# A Helical Minibinder against Adenylosuccinate Synthase

## The two chains and the site

The target was adenylosuccinate synthase from an Acetobacteraceae bacterium, an enzyme of purine nucleotide synthesis; the stretch used may be only one domain of it.

Target sequence: MKHLLLTVFLSISPIVAFAHGTAPAAQHGGTVAETSDDHWVELVITGRLISVYVGDQANTPIPSARVGGKATVLIGGKSQKVMLVPADANRLTGQLDPAATGKVTAVLALTINDKPSQVRFTLTQP

The binder was a minibinder of 84 residues.

Starting binder sequence: SSSLSIDTLYDIFDFYKDNIEEVKNKKGASKKSKKSSVIAILKNLIDFFEFLLDEVDDLSDDEKKAIKKLIKIAKKMLKKAKAA

The structures and the outcomes below were all computed, and none was measured.

The site lay mostly on strands of the target. It was rich in positive charge, from Lys70, Lys78, Lys103 and Arg120, and between these charges lay nonpolar side chains such as Leu74, Val107 and Ala109. Threonines and Gln118 offered hydrogen-bonding groups. At the margins were loops, one carrying Gly76 and Gly77, another the acidic Asp114. A binder for such a surface must satisfy both charge and greasy contact.

The starting binder was the first reference. The model could not place it on the target with confidence, so no contacts could be assigned to its residues at the outset. Each step below made one replacement in the reference of the moment.

## The first helix at position 15

Step 1 was Phe15→His, in the first helix of the binder. With no reliable placement of the reference, the role of Phe15 was still unknown. Versus the reference, the His15 variant was probably the weaker binder, by a plain margin, and it was set aside. It too lacked a dependable placement. Histidine is more polar than phenylalanine, but without contacts on either side the result remained unexplained.

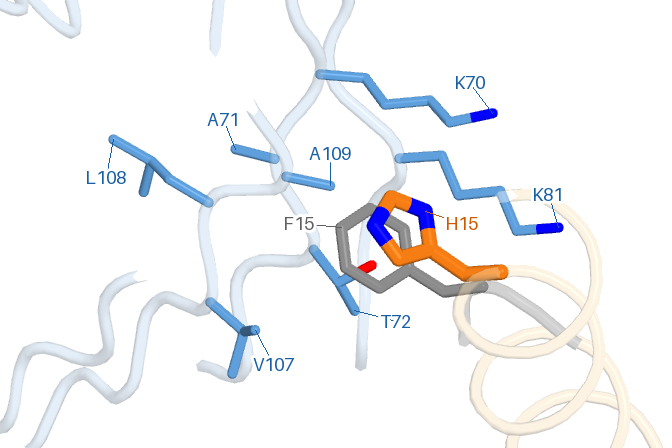
Close-up of Phe15→His, with the old side chain in gray, the new one in orange and target residues Lys70, Ala71, Thr72, Lys81, Val107, Leu108 and Ala109 in blue. Throughout, dashed lines are the polar contacts of just the one model drawn; a bond that most other predictions lack is treated as absent in the text.

Step 2 returned to the same phenylalanine with Phe15→Trp, exchanging one aromatic side chain for a larger one. Relative to the reference, the affinity of this binder for the target was predicted to be plainly lowered, and the reference stood. Again neither model gave a trustworthy set of contacts, so the cause could not be read from the interface.

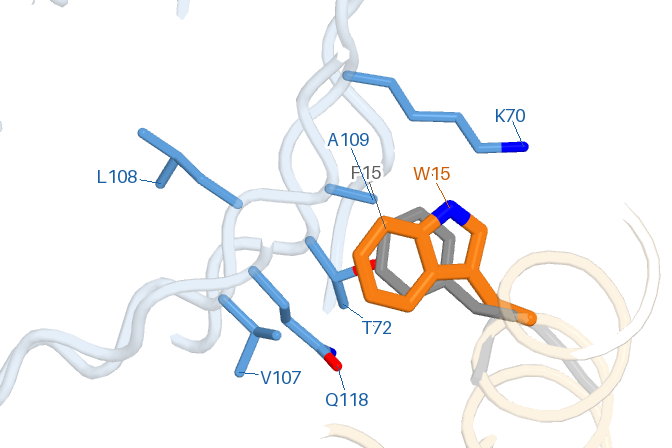
Close-up of Phe15→Trp, with the old binder laid onto the new pose, near target residues Lys70, Thr72, Val107, Leu108, Ala109 and Gln118.

Step 3 was Phe15→Tyr, which kept the ring and added a hydroxyl group. Against the reference, the replacement was predicted to leave a plainly poorer binder, and Phe15 was retained. The new model was no more certain than the old, and the contacts offered no explanation.

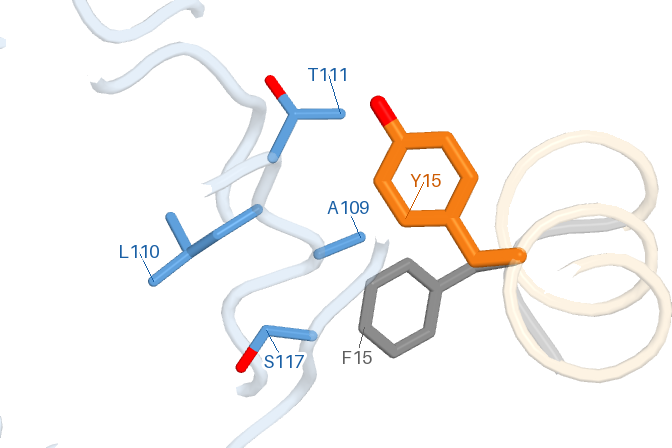
Close-up of Phe15→Tyr, with the old binder laid onto the new pose, near target residues Ala109, Leu110, Thr111 and Ser117.

## The second helix at position 51

Step 4 moved to the second helix with Phe51→Tyr, the same chemical change as in the step before. The contacts of Phe51 were likewise unknown. The Tyr51 variant was thought to be far better able to bind the target, and it became the new reference. The binder now had a confident placement, in which Tyr51 formed a hydrogen bond to Lys103 of the target. The gain probably owed something to the added hydroxyl, the only group by which the two side chains differ.

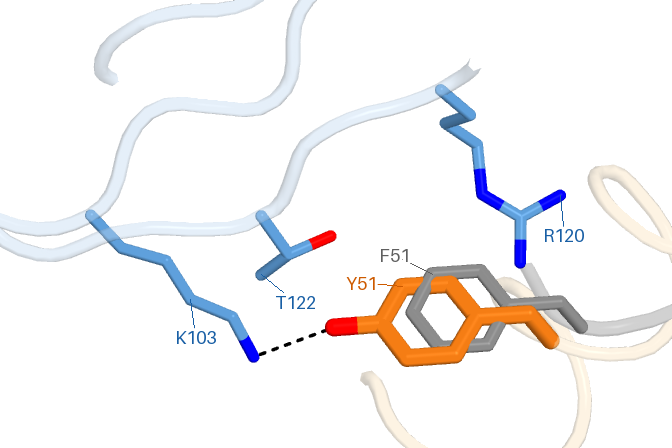
Close-up of Phe51→Tyr, near target residues Lys103, Arg120 and Thr122.

## Pro116, Ala109 and the glycine loop

Step 5 was Ser37→Phe, in the second helix of the Tyr51 reference. Ser37 lay against Pro116 of the target. According to the prediction, the Phe37 variant bound the target far worse than the reference, which was kept. The model no longer held a reliable placement. Phenylalanine is much bulkier than serine, and a likely reason is that the space beside Pro116 suited only a small side chain.

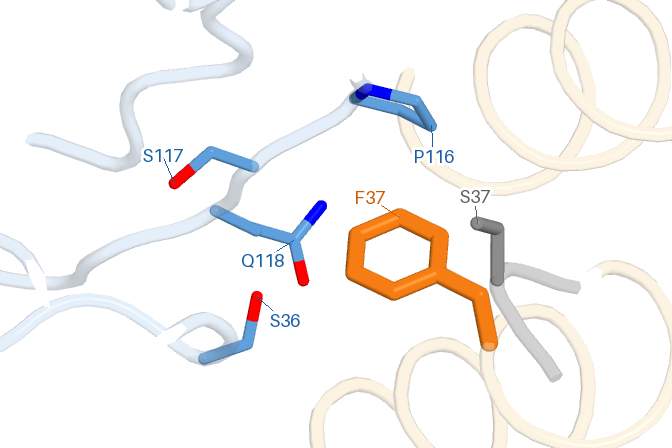
Close-up of Ser37→Phe, near target residues Ser36, Pro116, Ser117 and Gln118.

Step 6 was Asn19→Thr, in the first helix, where Asn19 rested against Ala109 of the target. Versus the reference, the Thr19 variant was probably much the weaker binder, and asparagine stayed in place. Confidence in the placement was lost. Threonine lacks the amide group of asparagine and has a different shape, either of which may have mattered; contact with a small alanine does not by itself account for so large a fall.

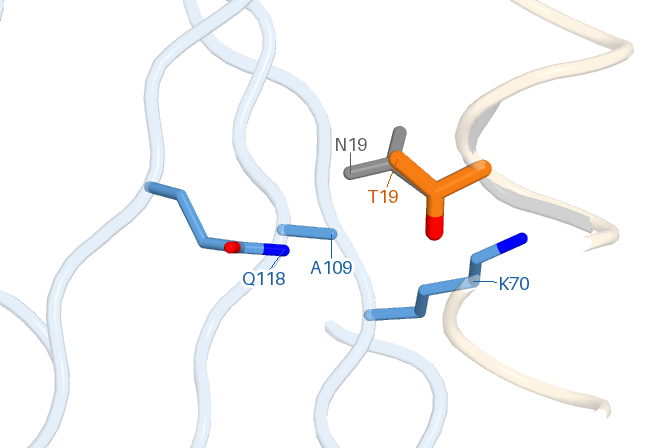
Close-up of Asn19→Thr, with the variant laid onto the earlier design's pose, near target residues Lys70, Ala109 and Gln118.

Step 7 was Ser3→Leu, in the loop at the start of the binder. Ser3 made only a glancing contact with Gly76 and Gly77 of the target. The affinity of the Leu3 variant was predicted to be greatly lowered relative to the reference, which went forward unaltered. No firm placement was recovered. Leucine is larger and nonpolar where serine is small and polar, but so slight an original contact leaves the size of the loss largely unexplained.

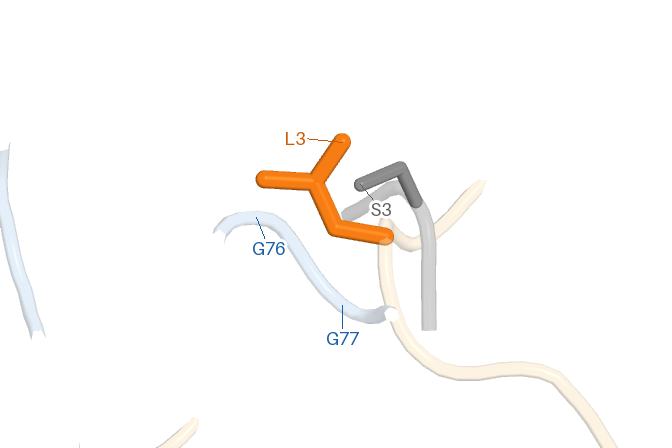
Close-up of Ser3→Leu, near target residues Gly76 and Gly77.

## The second helix near Lys103, Arg120 and Leu74

Step 8 was Tyr51→Asp, at the position that made the hydrogen bond to Lys103. On charge alone, an acid facing a lysine might seem a reasonable exchange. Against the reference, the replacement was predicted to leave a far poorer binder, and Tyr51 was kept. The confident placement disappeared. Aspartate is small and has no aromatic ring, so a negative charge probably could not stand in for the larger tyrosine here.

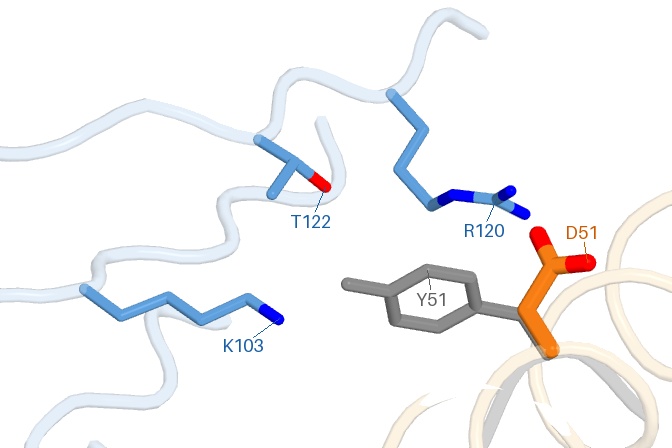
Close-up of Tyr51→Asp, with the variant laid onto the earlier design's pose, near target residues Lys103, Arg120 and Thr122.

Step 9 was Asp47→Glu, one turn earlier in the same helix. Asp47 touched Arg120 of the target only lightly. The Glu47 variant was thought to be plainly less able to bind the target, and the reference was unchanged. Glu47 kept the same light contact with Arg120, but elsewhere the salt bridge between Asp18 of the binder and Lys81 of the target was gone. The charge at position 47 was conserved, so the longer side chain may have been the difficulty.

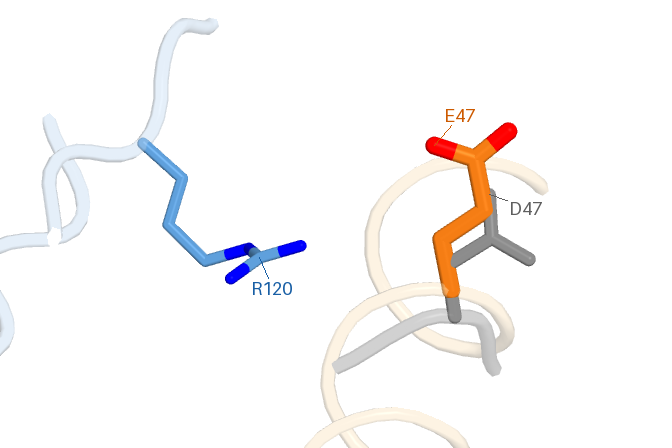
Close-up of Asp47→Glu, near target residue Arg120.

Step 10 was Leu52→Pro, also in the second helix, where Leu52 made slight contact with Leu74 of the target. The prediction had the Pro52 variant binding far worse than the reference, and leucine was retained. The model gave no settled placement. Proline disrupts helices, and this probably cost more than the small contact with Leu74.

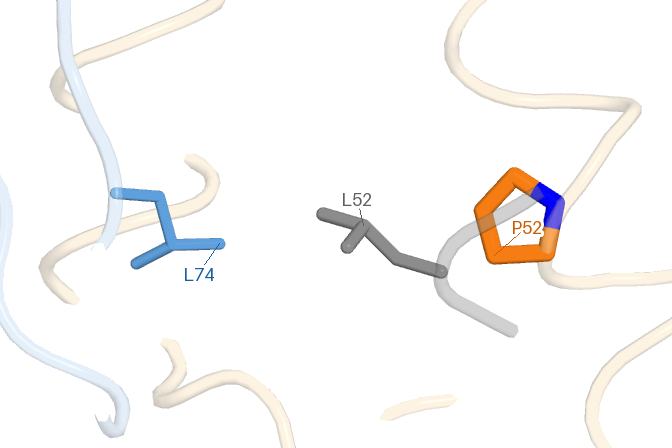
Close-up of Leu52→Pro, near target residue Leu74.

## Lys70 and Leu74

Step 11 was Glu22→Ala, in the first helix. Glu22 formed a salt bridge with Lys70 of the target. Versus the reference, the Ala22 variant was probably much the weaker binder, and the glutamate was kept. Its placement could not be trusted. Alanine has no charge to offer Lys70, and the loss of that pairing is the likely reason.

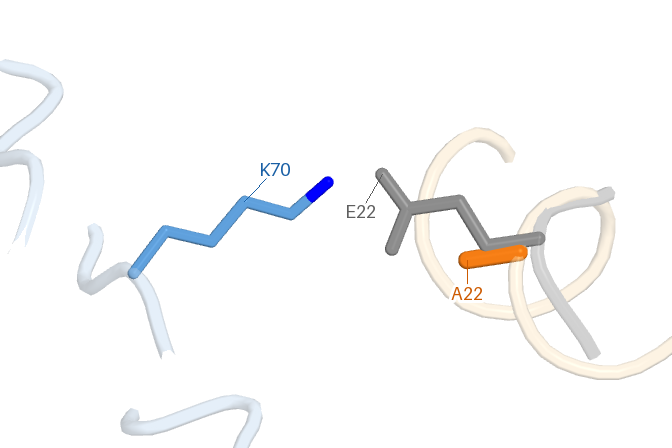
Close-up of Glu22→Ala, with the variant laid onto the earlier design's pose, near target residue Lys70.

Step 12 was Leu52→Met, a return to the residue that brushed Leu74, this time with another nonpolar side chain. The modelled affinity fell far below that of the reference, which remained in use. Met52 made no lasting contact with the target, and the contact between Ile12 of the binder and Ser79 of the target was also lost. Methionine is more flexible than leucine, which may have contributed, though the small contact at stake hardly explains the whole drop.

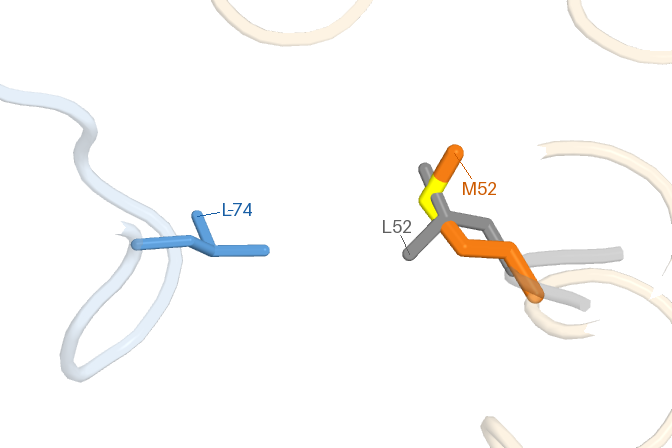
Close-up of Leu52→Met, near target residue Leu74.

Step 13 was Leu4→Phe, in the opening loop of the binder, where Leu4 lay against Leu74 and Gly77 of the target. Against the reference, this replacement was predicted to leave a far poorer binder, and Leu4 stayed. Phe4 still reached both Leu74 and Gly77, but Ser37 of the binder no longer met Pro116. The larger ring may have fitted less well, although its own contacts do not show how.

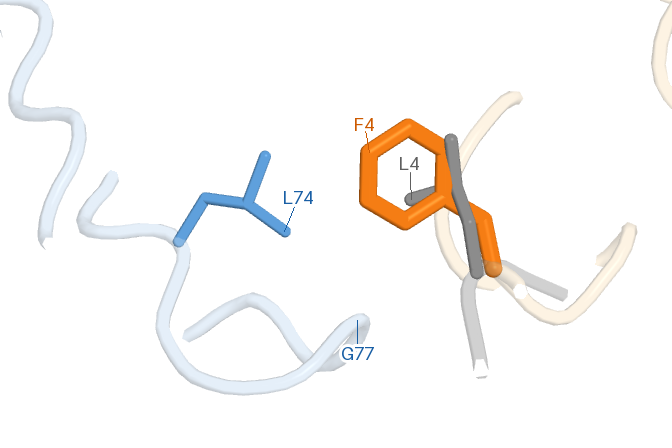
Close-up of Leu4→Phe, near target residues Leu74 and Gly77.

## Phe15 and Leu52 in the placed binder

Step 14 was Phe15→Leu. With the reference now confidently placed, the surroundings of Phe15 could be seen: it lay against Lys70, Ala71, Thr72, Val107 and Ala109 of the target. The Leu15 variant was thought to be far less able to bind the target, and was not adopted. No reliable placement remained. Leucine is nonpolar but has no aromatic ring, so it probably filled this broad contact less completely.

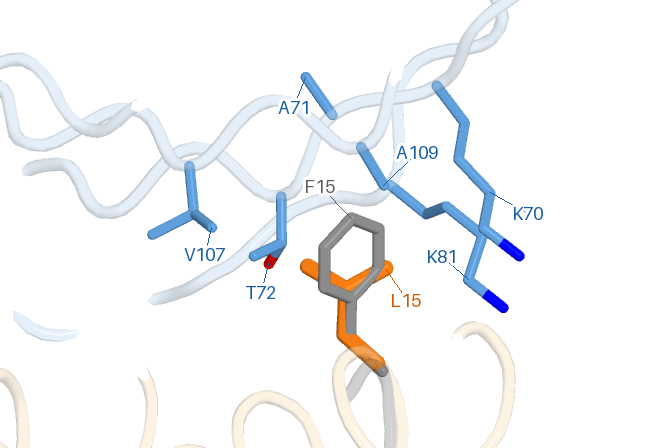
Close-up of Phe15→Leu, with the variant laid onto the earlier design's pose, near target residues Lys70, Ala71, Thr72, Lys81, Val107 and Ala109.

Step 15 was Leu52→Gln, a polar replacement for the leucine at the edge of Leu74. According to the prediction, the Gln52 variant bound the target far worse than the reference, and Leu52 was again retained. The model lost its secure placement. Glutamine's polar amide is a poor partner for a leucine, which may be part of the reason.

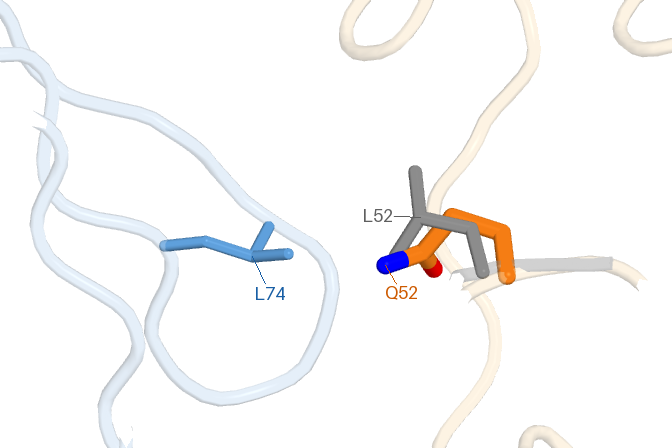
Close-up of Leu52→Gln, with the variant laid onto the earlier design's pose, near target residue Leu74.

Step 16 was Phe15→Trp, now tried in the placed binder, where Phe15 had the five neighbours just described. Versus the reference, the Trp15 variant was probably much the weaker binder, and phenylalanine was kept. The placement was no longer dependable. Tryptophan keeps the aromatic character but is larger, so size was probably the obstacle.

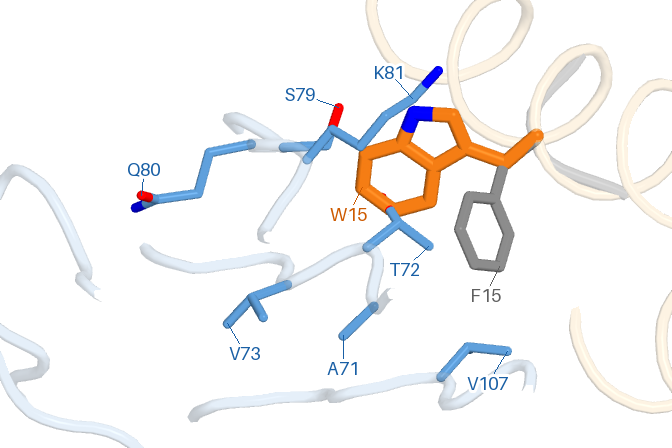
Close-up of Phe15→Trp, with the variant laid onto the earlier design's pose, near target residues Ala71, Thr72, Val73, Ser79, Gln80, Lys81 and Val107.

## Gln118 and Arg120

Step 17 was Asn44→Asp, in the second helix. Asn44 made a hydrogen bond to Gln118 of the target. The affinity of the Asp44 variant was predicted to be plainly raised relative to the reference, and it became the new reference. Asp44 kept the hydrogen bond to Gln118 and added close contact and a salt bridge with Arg120. Asn19 of the binder also gained a hydrogen bond to Gln118, while the salt bridge between Asp18 and Lys81 was lost. The new negative charge beside Arg120 is the likely source of the gain.

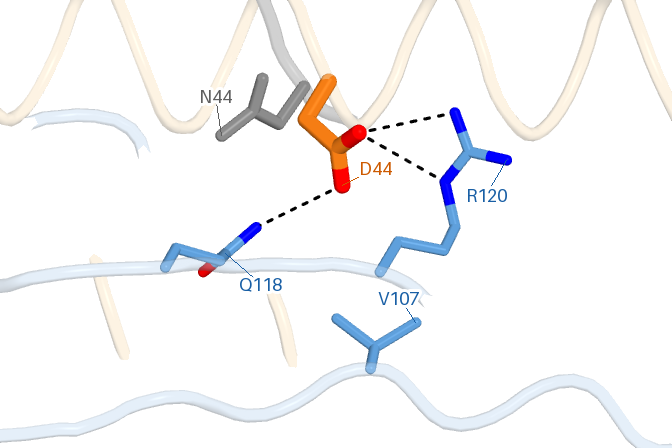
Close-up of Asn44→Asp, near target residues Val107, Gln118 and Arg120.

Step 18 was Tyr16→Ser, in the first helix of the Asp44 reference. Tyr16 lay against Val107 and Gln118 of the target. Against the reference, the replacement was predicted to leave a far poorer binder, and Tyr16 was kept. The variant had no convincing placement. Serine is small and has no ring, so it probably could not cover the surface that tyrosine had covered.

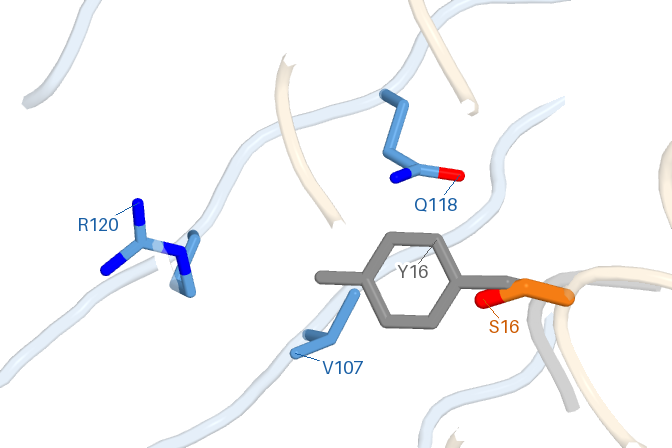
Close-up of Tyr16→Ser, with the variant laid onto the earlier design's pose, near target residues Val107, Gln118 and Arg120.

## The resulting complex

The best design was the reference left after step 18, which differed from the starting binder by Phe51→Tyr and Asn44→Asp. It was predicted to bind far better than the starting binder, with a confidently modelled interface.

Final binder sequence: SSSLSIDTLYDIFDFYKDNIEEVKNKKGASKKSKKSSVIAILKDLIDFFEYLLDEVDDLSDDEKKAIKKLIKIAKKMLKKAKAA

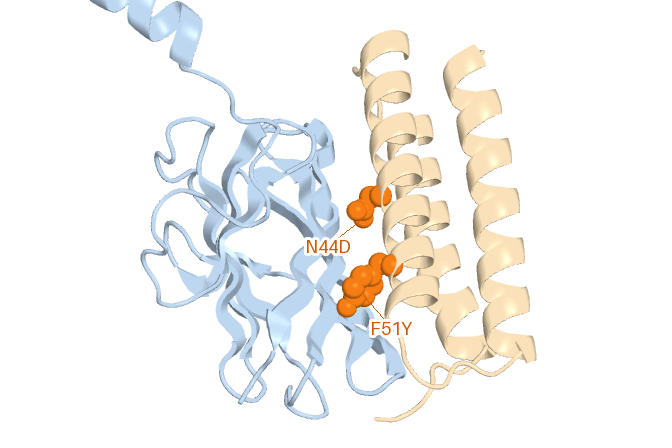
The whole final complex, with the target in pale blue, the binder in pale orange and the side chains that differ from the start as orange spheres.

## What this target wants from a binder

The predictions favored a binder whose two helices bring both nonpolar surface and negative charge to the strands. In the first helix, position 15 called for phenylalanine: leucine, tryptophan, histidine and tyrosine all ranked lower, though the last two were tried only before the binder had a reliable placement. Tyr16 covered Val107 and Gln118, and serine was no substitute.

The basic residues of the target were best met by acids in particular places. Glu22 paired with Lys70, and Asp44 with Arg120. Asp47 also formed a salt bridge with Arg120 in the final model, and glutamate there had ranked lower in the earlier reference. Yet charge was no universal answer: beside Lys103 the predictions favored tyrosine at position 51 over both phenylalanine and aspartate.

At the margins, the advice is to keep side chains modest: serine at positions 3 and 37, and leucine at position 4. Asparagine at 19 was favored over threonine. Leu52 deserves to be left alone, since proline, methionine and glutamine all ranked far lower, for reasons its slight contact with Leu74 does not fully reveal. Other contacts in the final model, such as Thr8 with the backbone of Gly77, Lys26 with that of Asp114, and Phe48 against Thr105, Val107 and Arg120, were never tested by replacement, so their importance remains open.